Biochemist: The target is a bacteriophage lysin domain-containing protein from Ruoffia.

Target sequence: MASRTAVIQWYLDHEGKVTYAKSKEKRCGPDSYDSASAMFSALIAGRFLPYGSGLGSMSLLLQLDNVLLHEIKRNEIQAGDIFIAGFKRKHLSEHAYTGVALDFHNVIYCIEDADGIIRTTNHGWSSRSVKWYRLAEPIDTDFKPRKFISGKTVFVR

Starting minibinder: MGELTKQEIKKMIFQMFTEGKIKDAEILETALRAVRNSKNAKEALQKVREFFEERGIELDILQ

Predicted complex (target, then binder):
Amino acid sequence: MASRTAVIQWYLDHEGKVTYAKSKEKRCGPDSYDSASAMFSALIAGRFLPYGSGLGSMSLLLQLDNVLLHEIKRNEIQAGDIFIAGFKRKHLSEHAYTGVALDFHNVIYCIEDADGIIRTTNHGWSSRSVKWYRLAEPIDTDFKPRKFISGKTVFVR
Amino acid sequence: MGELTKQEIKKMIFQMFTEGKIKDAEILETALRAVRNSKNAKEALQKVREFFEERGIELDILQ
């Protein structure tokens, strides 16, 4: 159901094809995204969030800690893990950004300085300013407990 | 059963978002912030209930 590969693929499909914009009118695609709206779009594509979900801010993304995002150590990074960068002490700065790991060394993300989505390395990144997270796999949402459906009991898989 | 915890309230609100009962990201963000800024679960639930009622969102915390 949920797919980390599809999260990555969303970013790959949009690499070099979108611009960066924070305004309400432009940030939610299809032509432009900000760092957070790109991540929410990728999470929807990966079925970690349902189709039709609103695209949140960096602040909302961080607040998904312990419900969708589970913090990991830098040495545990795998493809499909996400980062949140731009912490100032324990709060997000106005320059916060996010992206997804392609592998242990490489990320893809939407940023203002590149006016869109680019790849880069995480070489030299500090654990003080960057946190890494593993996406929680949701409970299978098409799993149905034993219950009446049209007046009979059905088994769930 | 004891009282709900702040984490449990946070999970319930997020589940409302994943179920489509809340679609607006700004509404979700505001509700989760209210939980984070509350000193305990009782305060969090009261704030969230008031916020949702103001916006006509049905809150069913027992589901």

Structural biologist: All structures and binding effects here are computed by a model, not measured.

Biochemist: The first trial makes the replacements Phe14Met and Ala25His in the binder. How does it fare?

Structural biologist: It ranks far below the starting design, our baseline. Phe14, in helix 1, lies against the target's Leu49, Leu64, Val67 and Leu68, a nonpolar patch suited to a broad ring. Methionine trades Leu49 and Leu68 for Leu60 and Gln63. His25, in helix 2, extends alanine's contact with target Gly54 to Leu55 and Gly56. The binder shifts, making some new contacts, but its Gln7 and Lys10 lose their hydrogen bonds to the target backbone. Either replacement could be responsible.

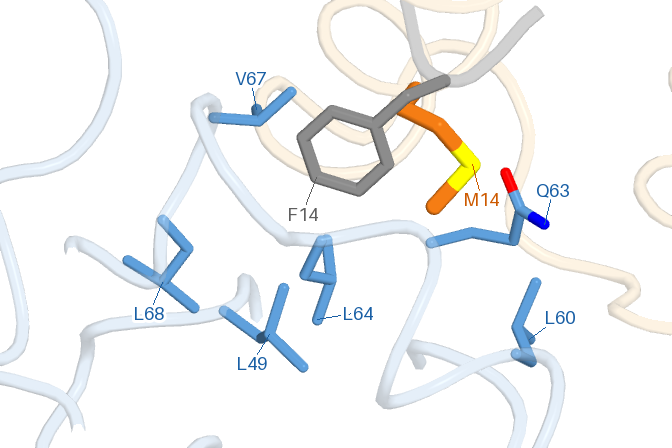
Phe14Met, with the old side chain gray, the new one orange, and target residues including Leu49, Leu64, Val67 and Leu68 blue. Only one of the repeated predictions is pictured each time, with dashes for its possible hydrogen bonds; the text follows the consensus of the predictions, so the two can differ.

Biochemist: What about Leu28His with Arg36Tyr, both in helix 2?

Structural biologist: The pair is predicted to be severely damaging, and no reliable binding arrangement emerges. In the baseline, Leu28 rests on target Leu60, while Arg36 only grazes target Gln63. A polar histidine may suit that leucine poorly, though the tyrosine could contribute.

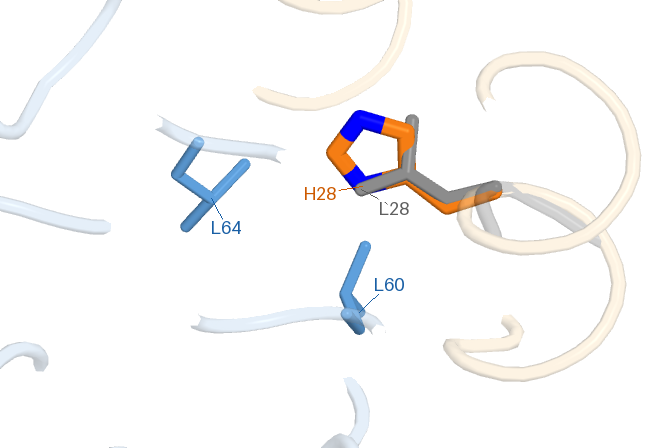
Leu28His overlaid on the baseline pose, with target Leu60 and Leu64.

Biochemist: And Ala25Asn with Arg33Tyr?

Structural biologist: That ranks lower. Asn25 adds contact with target Leu60 and hydrogen bonds to the backbone of Leu55 and Gly56, while Tyr33 keeps arginine's backbone hydrogen bond to target Gln63. But the binder moves, breaking the bonds from its Lys23 to target Gly54 and its Glu29 to target Ser57. The new bonds may not repay those losses.

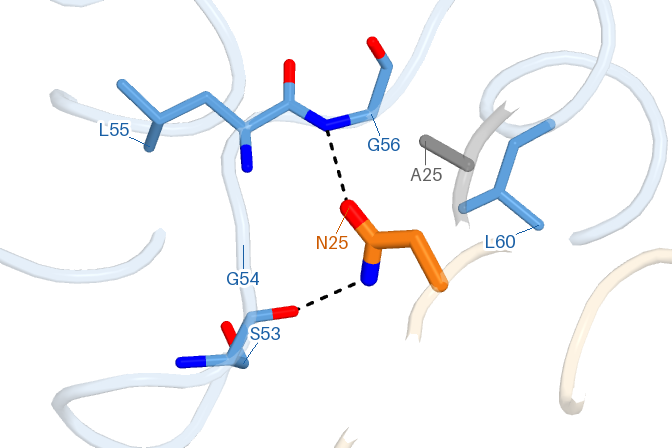
Ala25Asn beside target Gly54, Leu55, Gly56 and Leu60.

Biochemist: Next come Gln15Leu in helix 1 and Glu53Lys in helix 3.

Structural biologist: They are predicted to be tolerated, leaving the ranking about level despite a shifted pose. Neither position holds a lasting target contact before or after, which may be why even a charge reversal matters little.

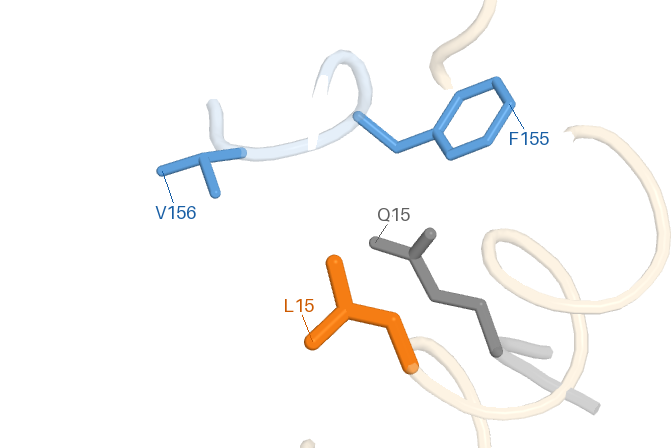
Gln15Leu, shown with target Phe155 and Val156.

Biochemist: What happens with Phe17Leu and Ala25Gly?

Structural biologist: Predicted affinity is much lower. Phe17, in helix 1, lies against target Leu49 and Ser53; leucine meets only Pro50 in the altered pose. Gly25 gives up alanine's contact with target Gly54 and just brushes Ser53 and Leu60. Both replacements remove nonpolar surface, and glycine may also loosen the helix.

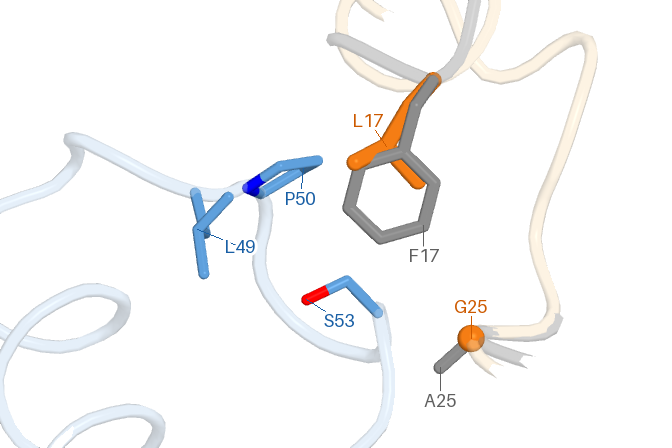
Phe17Leu and Ala25Gly near target Leu49, Pro50 and Ser53, with the old binder overlaid on the new pose.

Biochemist: How about Leu32Met and Arg33Met, in helix 2?

Structural biologist: The variant scores about level with the baseline. Met32 sits against target Gln63 as leucine does, and Met33 exchanges a hydrogen bond for packing on that same glutamine. With the shift, binder Lys10 leaves target Val67 and binder Leu62 meets target Lys147. Arginine's charge seems dispensable here.

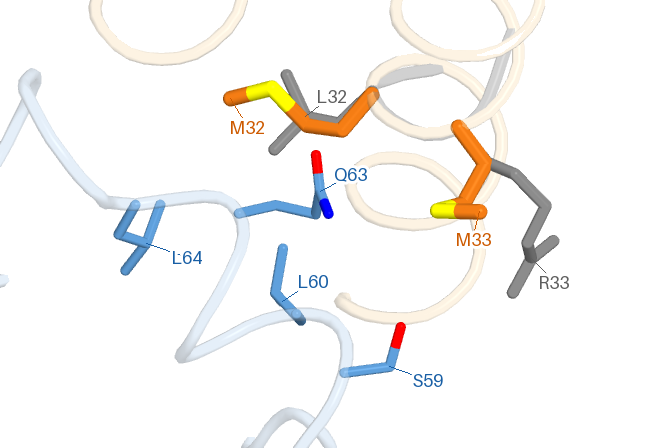
Leu32Met and Arg33Met near target Leu60, Gln63 and Leu64, with the old binder overlaid on the new pose.

Biochemist: And Lys11Leu with Leu32Asn?

Structural biologist: This scores far below the baseline, with no dependable pose to inspect. Lys11, in helix 1, only skims target Asn66 and Val67 in the baseline, whereas Leu32 rests on target Gln63. Since methionine is tolerated at 32, I suspect the short, polar asparagine, but Lys11Leu cannot be excluded.

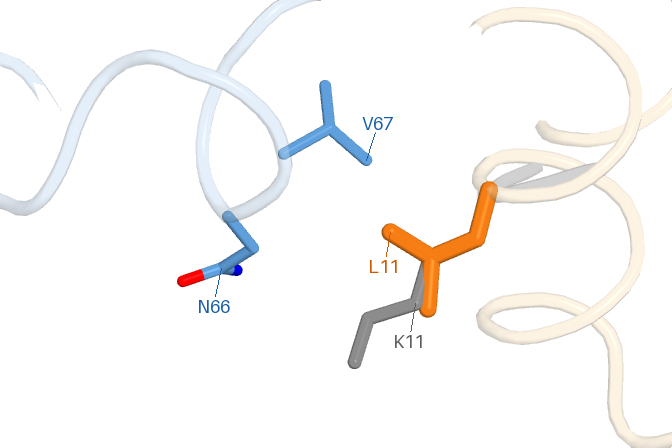
Lys11Leu overlaid on the baseline pose, with target Asn66 and Val67.

Biochemist: What do Lys10Arg and Glu26Pro do?

Structural biologist: Together they are predicted to be damaging. Arg10, in helix 1, keeps lysine's hydrogen bonds to the backbone of target Gln63 and Asp65, and its contact with Val67. Pro26 loses glutamate's salt bridge to target Lys24, and the pose changes. Proline might disturb helix 2, though the bulkier arginine could also carry a cost.

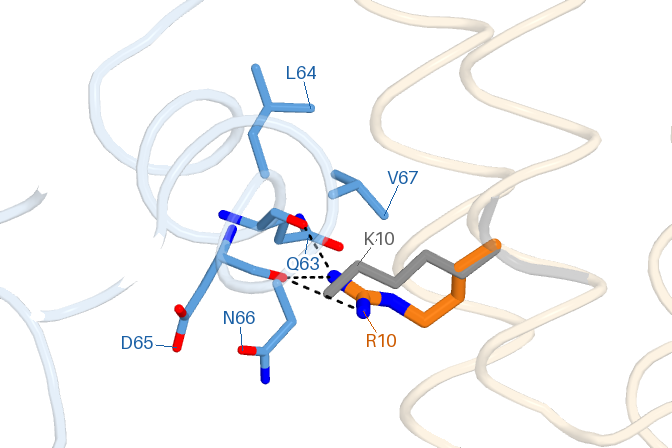
Lys10Arg beside target Gln63, Asp65 and Val67, with the old binder overlaid on the new pose.

Biochemist: Now Leu32Phe with Arg33Asn?

Structural biologist: That is predicted to be advantageous and becomes the baseline. Where leucine touches only target Gln63, Phe32 spans Leu60, Gln63 and Leu64 in a shifted pose. Asn33 hydrogen-bonds to Gln63, a good partner for an amide. The ring plausibly covers more of the target helix's nonpolar face, but neither replacement is tested alone.

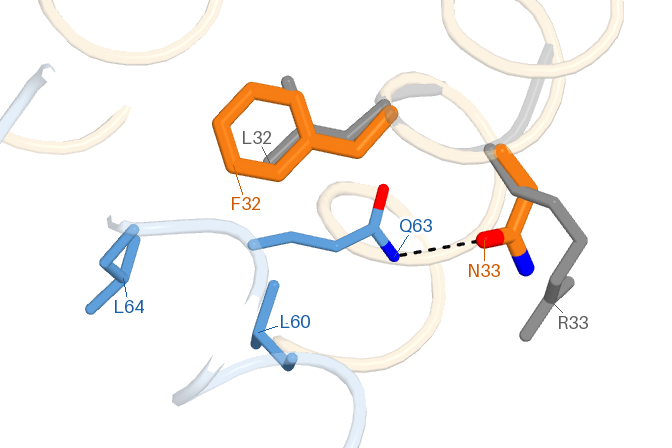
Leu32Phe and Arg33Asn by target Leu60, Gln63 and Leu64, with the old binder overlaid on the new pose.

Biochemist: On that baseline, what about Arg36Gly and Leu62Ile?

Structural biologist: Predicted affinity is lower. Gly36 loses arginine's faint touch on target Gln63. In the binder's tail, Leu62 lies on target Arg146 and Lys147, whereas isoleucine lies on Phe155 and Val156. Binder Lys10 also loses its bond to target Asp65. Glycine may weaken helix 2, but the causes cannot be separated.

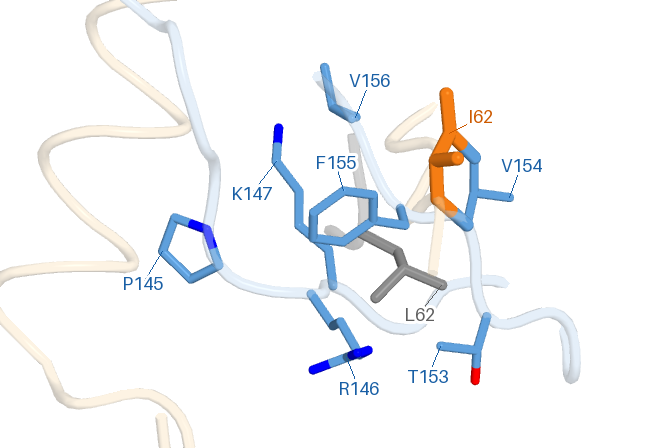
Leu62Ile with target Arg146, Lys147, Phe155 and Val156.

Biochemist: And Phe17Tyr with Glu26Leu?

Structural biologist: It ranks lower. Tyr17 retains the contacts with target Leu49 and Ser53 and adds a hydrogen bond to the Gly54 backbone. Leu26 cannot form the salt bridge to target Lys24. That loss might matter, or tyrosine's hydroxyl might pay more for shedding water than its bond returns.

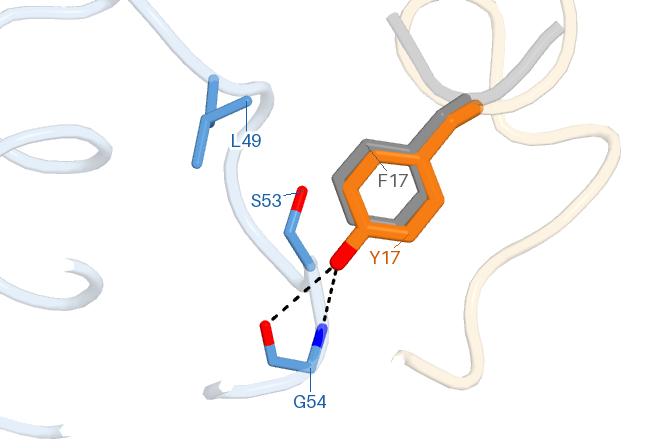
Phe17Tyr beside target Leu49, Ser53 and Gly54.

Biochemist: How do Leu4Ala and Glu29Arg compare?

Structural biologist: They score far below the baseline. Position 4, in the opening loop, has no stable target contact either way. Glu29, in helix 2, hydrogen-bonds to target Ser57 and Ser59 and leans on Leu60; arginine keeps only Leu60 as the binder moves. A carboxylate accepts bonds from serine hydroxyls well, so its loss is the likelier cause, though Leu4 could support the fold.

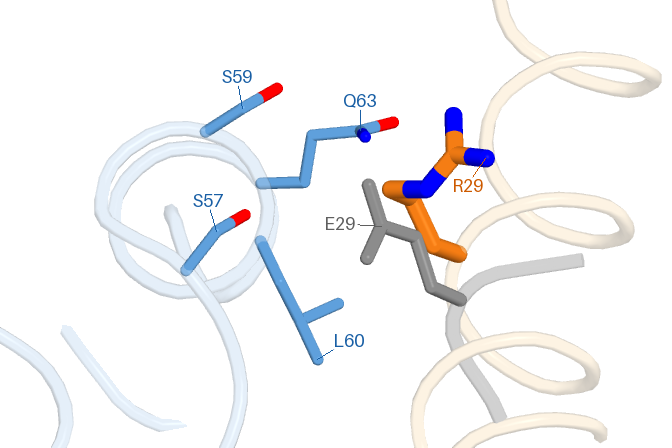
Glu29Arg with target Ser57, Ser59 and Leu60.

Biochemist: What about Lys10Tyr and Glu19Met, both in helix 1?

Structural biologist: The pair is predicted to be damaging. The pose moves, and Tyr10 only grazes target Gln63 and Val67, without lysine's bonds to the Gln63 and Asp65 backbone. A flexible amine probably serves those carbonyls better than a stiff ring. Met19 loses just a marginal contact with target Thr141.

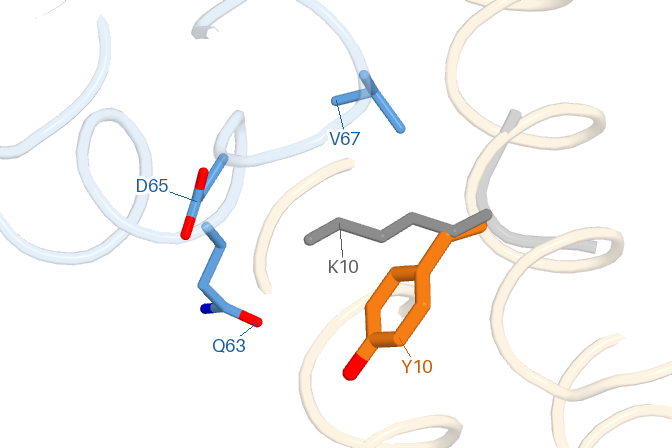
Lys10Tyr with target Gln63, Asp65 and Val67.

Biochemist: And Thr18Arg with Asp60Glu?

Structural biologist: Predicted affinity is essentially unchanged. In helix 1, Thr18 brushes target Pro50, while the longer arginine reaches Ile139 in a shifted pose. In the tail, Glu60 drops aspartate's light touch on target Pro145. These look like peripheral contacts, and the baseline stays.

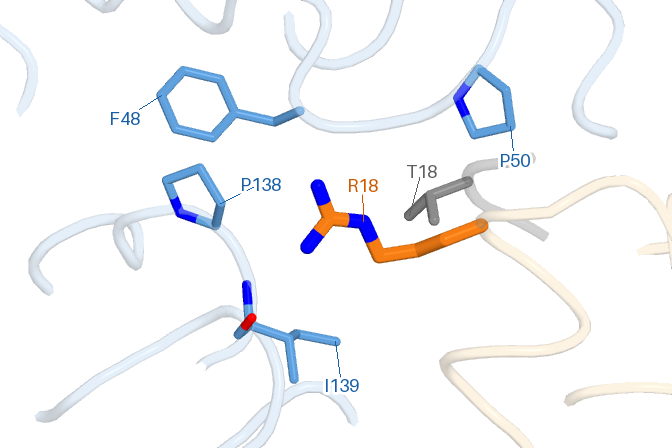
Thr18Arg with target Pro50 and Ile139.

Biochemist: Then Glu8Asp in helix 1 and Leu45Phe in helix 3?

Structural biologist: Both together are predicted to be tolerated, with no real gain. The binder shifts, but neither position engages the target consistently before or after, and each keeps its acidic or nonpolar character.

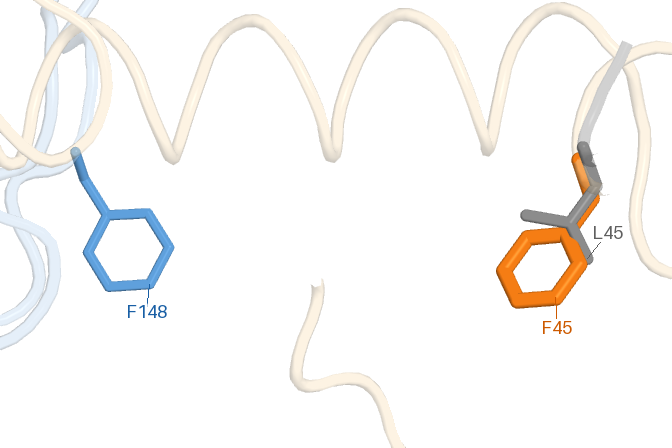
Leu45Phe, shown with target Phe148.

Biochemist: What does Phe17Tyr do alongside Gly2Gln?

Structural biologist: The variant ranks lower. Gln2, in the opening loop, loses glycine's fleeting contact with target Phe148. Tyr17 again bonds to the target's Gly54 backbone and touches Ser53, but leaves Leu49 as the pose changes, and binder Phe14 leaves target Ile139. Tyrosine has now fallen short with different partners, suggesting that its hydroxyl is unhelpful.

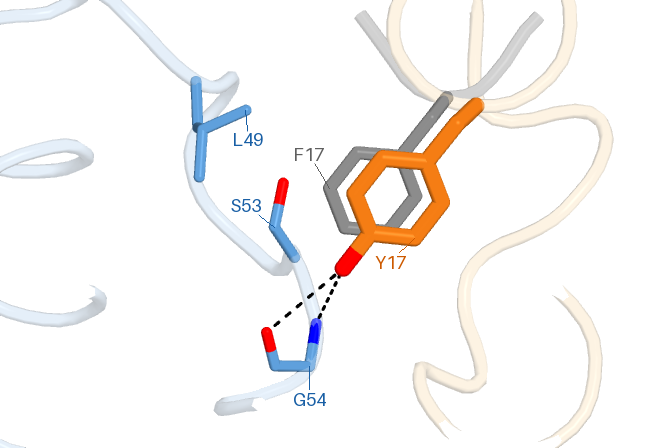
Phe17Tyr with target Leu49, Ser53 and Gly54.

Biochemist: How about Lys23Arg and Glu26Asp?

Structural biologist: They score about the same as the baseline. In the loop before helix 2, Arg23 keeps lysine's bond to target Gly54, which joins backbone to backbone and needs no particular side chain. The pose shifts and Asp26 lacks the salt bridge to target Lys24, so losing that bridge may not explain the proline and leucine results.

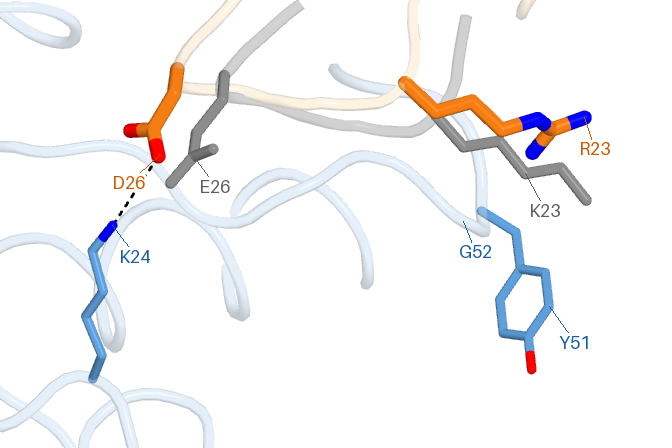
Lys23Arg and Glu26Asp with target Lys24, Tyr51 and Gly52.

Biochemist: And Ile9Leu with Asp24Thr?

Structural biologist: This ranks higher and becomes the baseline. Position 9, in helix 1, stays clear of the target. Thr24, just before helix 2, lightly touches target Ser53, where aspartate has no lasting contact. The binder resettles: its Ala25 makes a backbone-to-backbone bond with target Ser53, while its Lys23 loses the bond to Gly54. Binder Phe17 moves from target Leu49 to Pro50, and Phe14 leaves target Ile139. The loop may fit better, but the contacts do not clearly explain the gain.

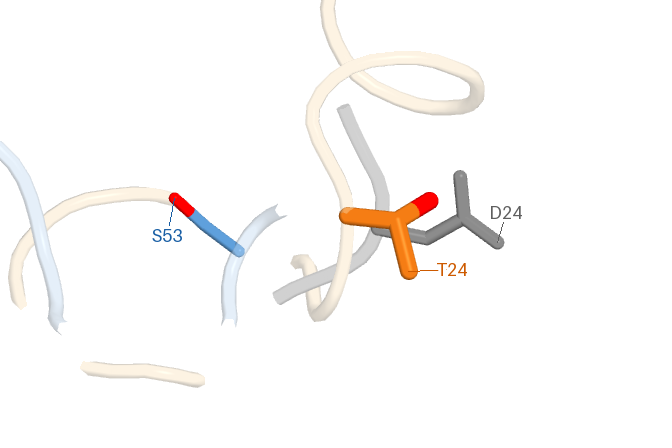
Asp24Thr beside target Ser53, with the old binder overlaid on the new pose.

Biochemist: What about Leu59Met and Leu62Val, in the tail?

Structural biologist: They are predicted to be tolerated, with little difference in rank. Neither leucine has a persistent target contact in this baseline. After a shift, Met59 still has none and Val62 just skims target Val154 and Phe155, so the tail seems to contribute little here.

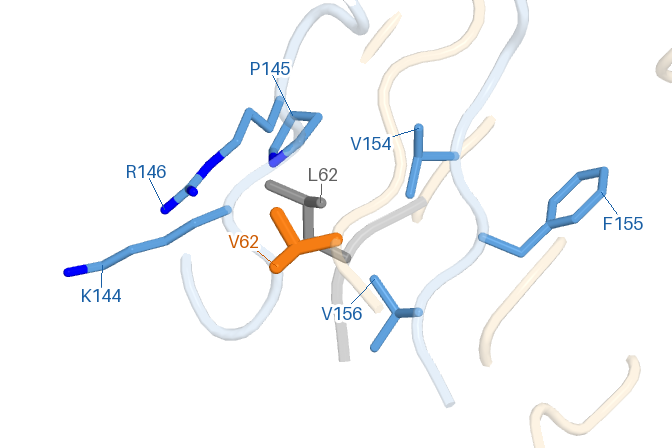
Leu62Val near target Val154 and Phe155, with the old binder overlaid on the new pose.

Biochemist: Which design comes out best overall?

Structural biologist: The one carrying Ile9Leu, Asp24Thr, Leu32Phe and Arg33Asn. It ranks above the start, and its interface is predicted with confidence.

Final sequence: MGELTKQELKKMIFQMFTEGKIKTAEILETAFNAVRNSKNAKEALQKVREFFEERGIELDILQ

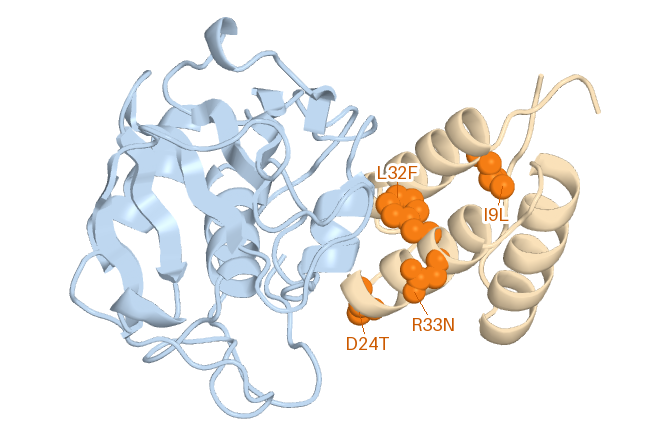
The final complex, with the target pale blue, the binder pale orange and side chains that differ from the start as orange spheres.

Biochemist: So what does this target want from a binder?

Structural biologist: With the caution that every replacement is tested in a pair, the predictions favor nonpolar coverage edged by hydrogen bonds. On binder helix 1, that means phenylalanine at 14 against target Leu49, Leu64, Val67 and Leu68, and phenylalanine at 17 by target Pro50 and Ser53. Lysine at 10 bonds to the backbone of target Gln63 and Asp65, and glutamine at 7 to that of Asn66.

On helix 2, they favor alanine at 25 beside the target's Ser53 loop, leucine at 28 on target Leu60, and glutamate at 29 to bond with target Ser57. Position 32 suits a large nonpolar side chain over target Leu60 and Gln63, with phenylalanine ranking best alongside asparagine at 33. Threonine at 24 with leucine at 9 is also favored.

The predictions argue against polar side chains at 28 and 32, arginine at 29, tyrosine at 10 or 17, giving up the rings at 14 and 17, and glycine or proline in helix 2. Extra hydrogen bonds from positions 17 and 25 to the target's Gly54 loop appear in lower-ranking designs, so an added bond is not enough to expect tighter binding.